User: The target is a clostridial acyl-CoA thioesterase: MNRTPYRRLVQYYETDRMGIVHHSNYIRWFEEARTDFLRNNGIVYSDLEQSGVMIPVVNVSCRFRTPARYDEWIEITTTPTAYNGARLDFSYEVRNASGKLLATGTSEHCFMDAQRWVPINMKRKQPEQHARMAALLEEAGGMI
The starting binder is a nanobody: EVQLVESGGGLVQAGGSLRLSCVASGIDVAKTAMAWYRQPPGNERDWVATIGLRIIFDADSVKGRFTVSRDNAKNTLYLQMNSLEPEDTATYYCWDYSNQIWGQGTLVTVSS

In silico complex, binder last:
Amino acid sequence: MNRTPYRRLVQYYETDRMGIVHHSNYIRWFEEARTDFLRNNGIVYSDLEQSGVMIPVVNVSCRFRTPARYDEWIEITTTPTAYNGARLDFSYEVRNASGKLLATGTSEHCFMDAQRWVPINMKRKQPEQHARMAALLEEAGGMI
Amino acid sequence: EVQLVESGGGLVQAGGSLRLSCVASGIDVAKTAMAWYRQPPGNERDWVATIGLRIIFDADSVKGRFTVSRDNAKNTLYLQMNSLEPEDTATYYCWDYSNQIWGQGTLVTVSS
């Protein structure tokens, strides 16, 4: 499993006039990091969506420790924490360039038929992608 | 550097058997999620089977006929193919999900 962190620079428009990142931007960063992590492991959202599967967010959490600031480089480590073919969960760690933990978070997702908007079971609907996800989670669990 | 080298392809009659090998270097096969894919002539690569630490998944088209396994001492992934059919004719590739690395492939031809 490729676990390369997602790197980005905190932008001016993400901050208030004190240079502190507005808390809503962490949710956007989690999406960026999750998308990057999945792509680095061969799972591309647009390909899944073109095949008729959407992966909406059901729940997200963020715990703030130290504010991220304008012009600060950050790294976001994404870890898949659960998968069963109907649900997919992640955890996130946001660190600055010195390795200081700035925030943590989680997200929970389900699998939906993109046209009918009903929950689906990936084991039946997308057996190759199901096999890939199940194997990645097993590998990640062994690394924790 | 991660490298995957497939071998064991060849010509075989329908109903026959063949075992493919994928020798890996630069990774530990015992701890790596891997797969077999196949590319029929003039077609896209199709998924055949996936192996994780303790789990295995097979495509419906090969279920009951093909078995994926590994030998950790030889750092080698295997595909045992039984009851071969002409539609199994393809170049077979092993794949490393995490490093996104293909082998060079090995050709299997099943004659009627």
Where do they meet?

Expert: All structures and outcomes here are computed, not measured. Numbering runs sequentially along each chain, without an antibody scheme.

The site is mostly helical. The binder's Y37, W47, T50 and A33 cover target P127, E128, A131 and A135. In CDR2, L53, R54 and I55 make backbone hydrogen bonds to target E138, while F57 rests on target H130, A131 and A134. In CDR3, Y97 lies against target R132, and S98 and Q100 hydrogen-bond to the target backbone at M1 and N40.

User: Determine whether binding rises after the binder mutations G52T and Y97F.

Expert: No, predicted binding falls steeply, so the start remains the incumbent. G52 grazes target A135 and E138, where threonine may not fit, and F97 lacks tyrosine's hydroxyl. No reliable pose emerges to show which matters.

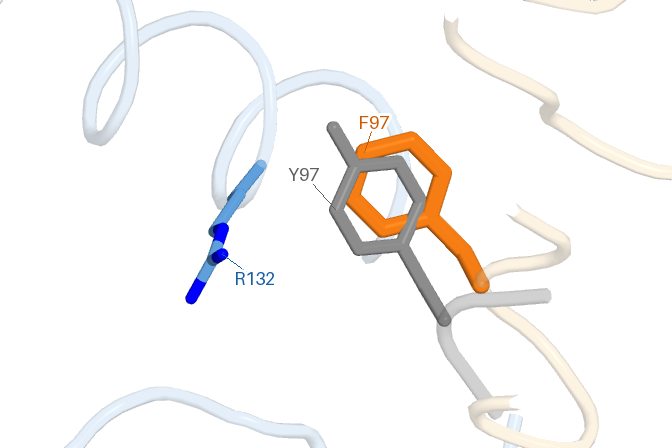
Y97F beside target R132, with the old side chain gray, the new orange and the target blue. In every panel, a dashed line is a polar contact in that particular model; the text goes by what most predictions agree on, which may be fewer bonds.

User: Is the I55V, Q100K candidate a stronger binder?

Expert: Yes, it is predicted to be stronger and becomes the incumbent. V55 trades target A134 for A135 and still touches E138, though without the backbone hydrogen bond. K100 gives up the bond to target N40 and only brushes G42. These contacts don't explain the gain.

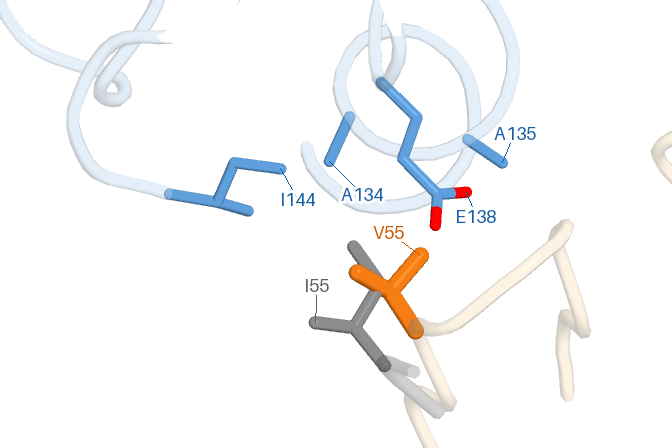
I55V among target A134, A135, E138 and I144.

User: Is this binder improved by G52L and R54F?

Expert: It appears not; modelled binding is much worse, with no dependable pose. Phenylalanine cannot keep the salt bridge this incumbent's R54 makes with target E138, and L52 may crowd the helix.

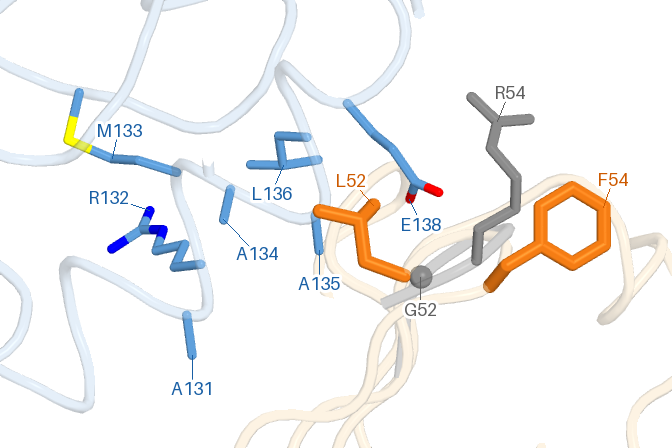
G52L and R54F overlaid on the incumbent's pose, near target A134, A135 and E138.

User: Against the incumbent, does the F57V, S98D version have improved binding?

Expert: Yes, predicted binding improves greatly, and both mutations carry forward. Where S98 only skims target L136, D98 forms a salt bridge with target R132, touches M1 and hydrogen-bonds to its backbone. V57 keeps target H130 and A131 but releases A134. The pose shifts, shedding some packing on target A135 and L136. The new polar contacts plausibly outweigh repulsion from nearby target E139, though either mutation could contribute.

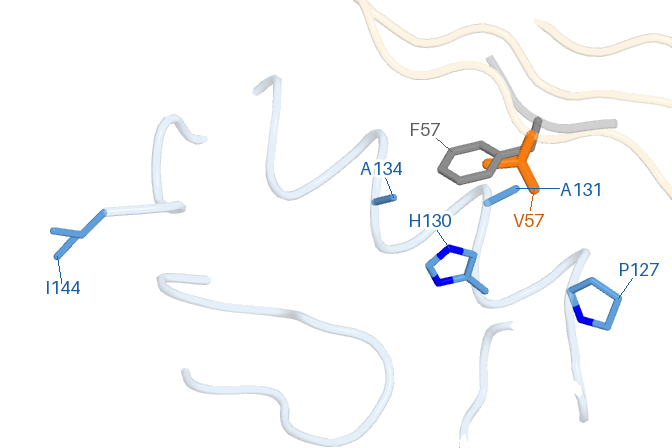
F57V near target P127, H130, A131 and A134.

User: Rate L53S with V55N for binding.

Expert: Very harmful, the prediction suggests. Both positions leave target E138, and the binder sits differently, with S53 at target D16, R17 and M18, and N55 at target D16, I20 and H22. Hydrophobic side chains here may help hold the original site.

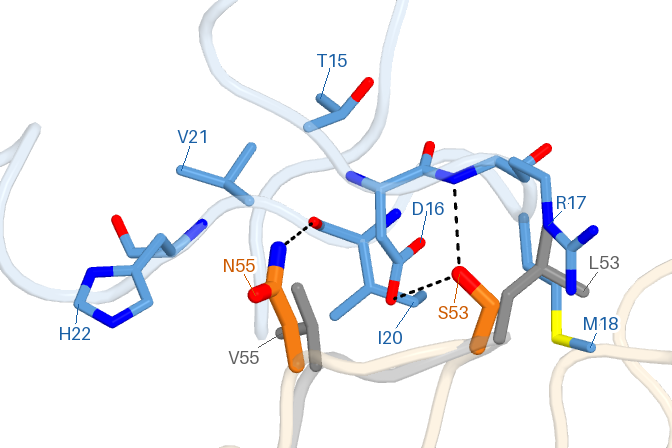
L53S and V55N near target D16, M18 and I20, with the incumbent overlaid on the candidate's pose.

User: Determine whether binding rises after R54K and D98N.

Expert: No, computed binding drops sharply. K54 retains the backbone bond to target E138, but neutral N98 loses target M1 and R132, and binder V57 slips off target H130. That suggests the missing carboxylate matters.

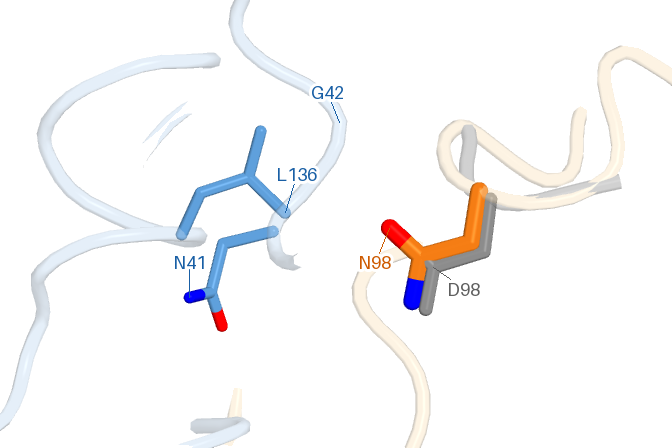
D98N near target N41, G42 and L136, with the incumbent overlaid on the candidate's pose.

User: Is the A33V, L53R candidate a stronger binder?

Expert: No, it is predicted to be far weaker. V33 turns a glancing contact with target A135 into packing, while R53 adds a bond to target E138 but leaves E139. Binder D98 loses its packing on target M1 and its bridge to R132, so local gains may unsettle CDR3.

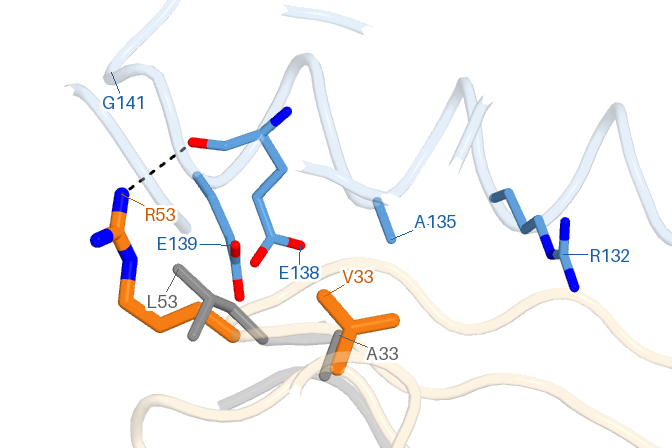
A33V and L53R near target R132, A135, E138 and E139.

User: Is the binder improved by L53F and D98G?

Expert: It appears not; predicted binding worsens greatly. F53 holds target E138 but not E139, and G98 keeps none of aspartate's contacts. The pose shifts, and binder V57 loses target H130.

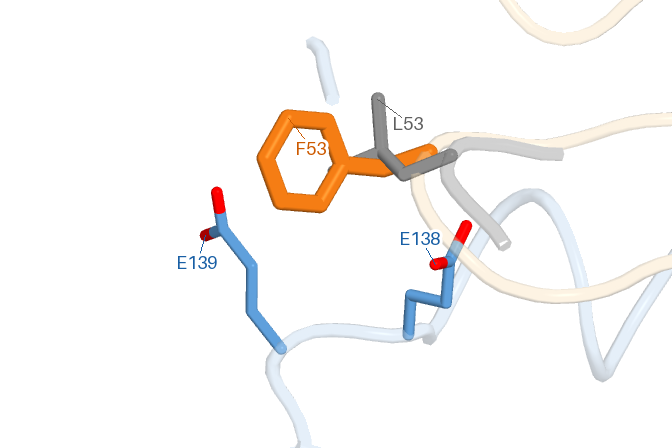
L53F beside target E138 and E139.

User: Compared with the incumbent, does the V55L, D98S version bind better?

Expert: No, modelled binding declines markedly. L55 moves its packing from target E138 to A134 and A135. S98 keeps only the hydrogen bond to target M1, which may be too little, and binder V57 again loses target H130.

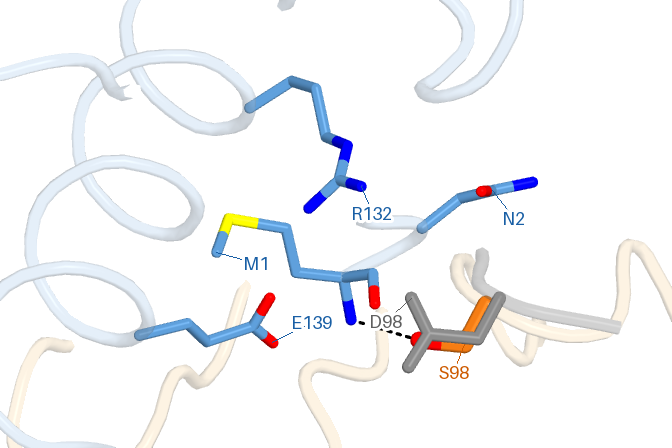
D98S near target M1, N2, R132 and E139.

User: Rate G52L with L53W.

Expert: Most likely very harmful, with no credible pose predicted. G52 and L53 sit by target A135, E138 and E139, where extra bulk could displace the hydrogen-bonded loop.

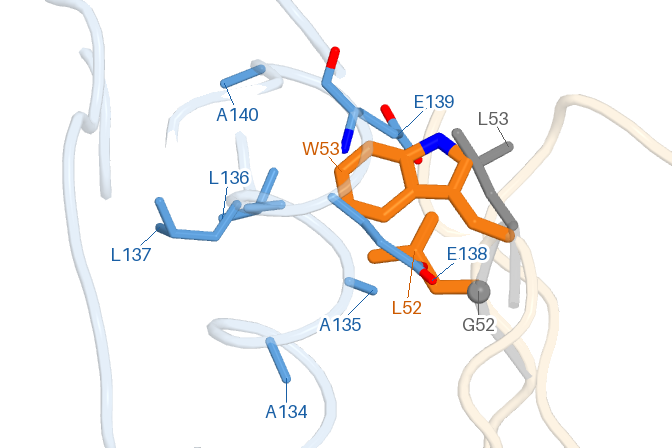
G52L and L53W overlaid on the incumbent's pose, near target A135, E138 and E139.

User: Determine whether binding rises after R54L and V57I.

Expert: No, predicted binding falls a long way. L54 removes a positive charge near target E138, and I57 adds bulk against target H130 and A131. Without a trustworthy pose, the cause stays unclear.

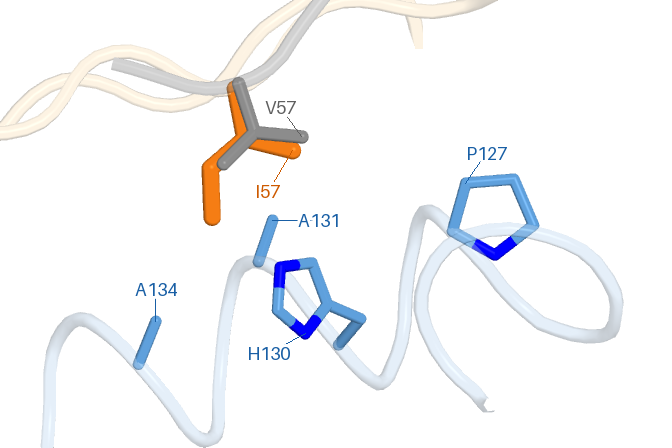
V57I overlaid on the incumbent's pose, near target H130 and A131.

User: Is the G52Y, D98L candidate stronger?

Expert: No, it is expected to bind far more weakly, and its placement is uncertain. Y52 puts a ring where space seems scarce, and L98 cannot reproduce aspartate's polar bonds to target M1 and R132.

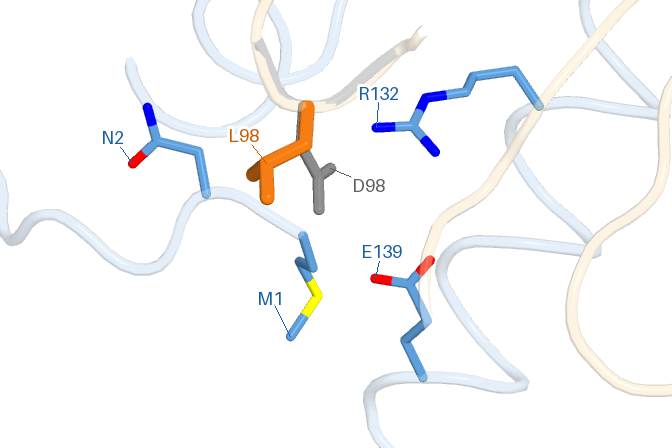
D98L overlaid on the incumbent's pose, near target M1, R132 and E139.

User: Is the binder improved by A33R and Y97K?

Expert: It appears not; computed binding is far worse, with no settled pose. A33 grazes target R132 and Y97 leans on it, so positive charges at these positions may repel it.

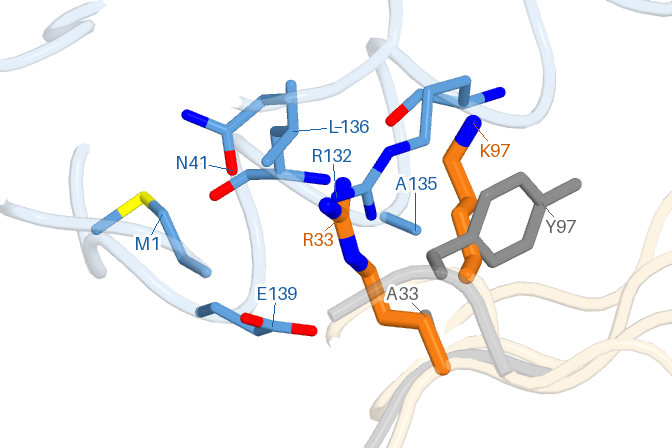
A33R and Y97K overlaid on the incumbent's pose, near target R132, A135 and E139.

User: Against the incumbent, does the T32Q, A33S version bind better?

Expert: No, predicted binding is on a par, and the incumbent stays. Q32 loses a faint contact with target E139, while S33 gains a hydrogen bond to it and binder V55 picks up target A135. These gains may offset the loss of binder D98's bridge to target R132, which thus seems not to be indispensable.

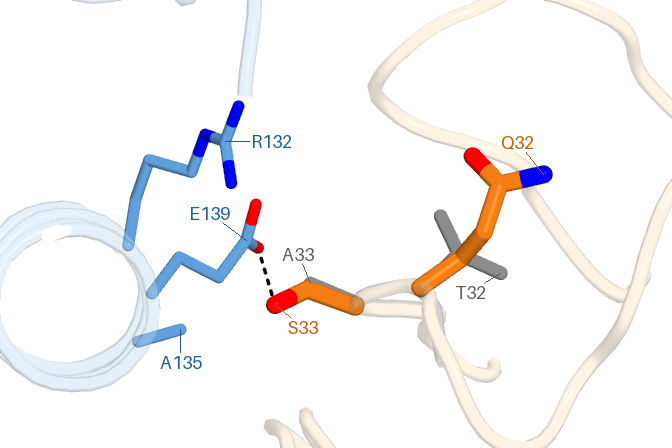
T32Q and A33S near target R132, A135 and E139.

User: Rate G52N with L53I.

Expert: Very harmful, by prediction, and no convincing pose appears. Losing glycine's flexibility and adding a beta-branched neighbour may distort the loop that grips target E138.

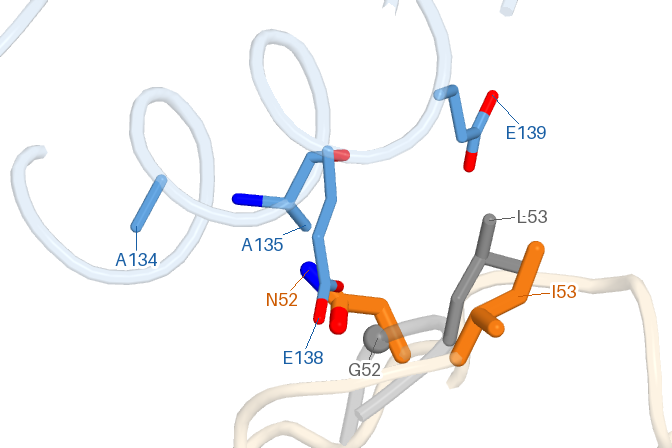
G52N and L53I overlaid on the incumbent's pose, near target A135, E138 and E139.

User: Determine whether binding rises after R54Y and D98N.

Expert: No, modelled binding falls heavily. Y54 loses the backbone bond to target E138 and merely brushes E139, while N98 lets go of target M1 and R132. Both loops appear to lose an anchor.

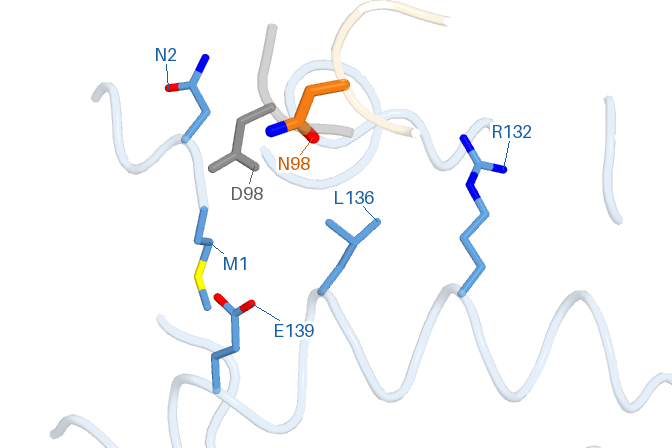
D98N near target M1, R132, L136 and E139.

User: Is the R54V, V55R candidate stronger?

Expert: No, it is predicted to be much weaker and has no well-defined pose. In the incumbent, both positions bond to target E138 through the backbone, and swapping their side chains may spoil that geometry.

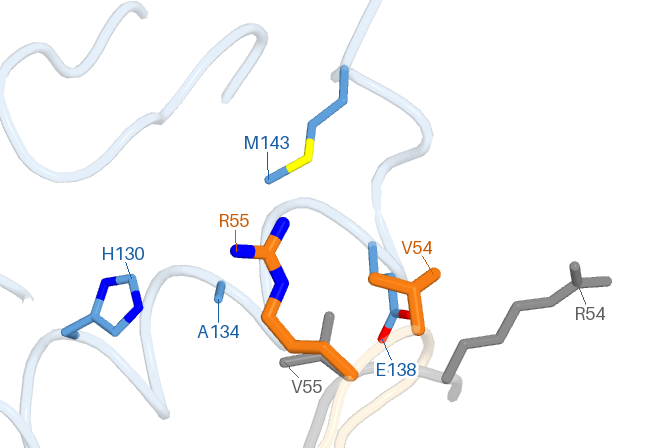
R54V and V55R overlaid on the incumbent's pose, near target H130, A134, E138 and M143.

User: Which design is best overall?

Expert: The one carrying I55V, F57V, S98D and Q100K, predicted to bind far better than the start and with a confidently modelled interface: EVQLVESGGGLVQAGGSLRLSCVASGIDVAKTAMAWYRQPPGNERDWVATIGLRVIVDADSVKGRFTVSRDNAKNTLYLQMNSLEPEDTATYYCWDYDNKIWGQGTLVTVSS

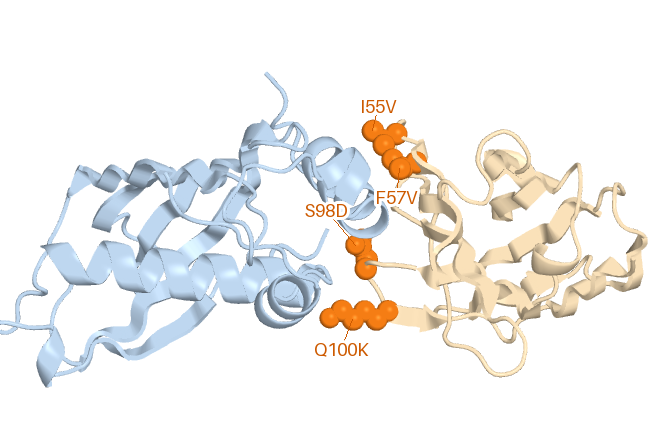
The final complex, with the target pale blue, the binder pale orange and the mutated side chains as orange spheres.

User: What does this target want from a binder?

Expert: The predictions favor a CDR2 backbone that grips target E138 through positions 53 to 55, with glycine at 52, leucine at 53, arginine at 54 and compact valines at 55 and 57. Binder Y37, W47, T50 and V57 cover target P127, E128, H130 and A131, though the first three are never varied. In CDR3, the predictions favor aromatic Y97 against target R132 and aspartate at 98, reaching target M1 and R132.

They disfavor larger residues at binder position 52, replacing L53, R54 or D98, and positive charges at 33 and 97. Because the mutations all come in pairs, each single-position preference remains an inference.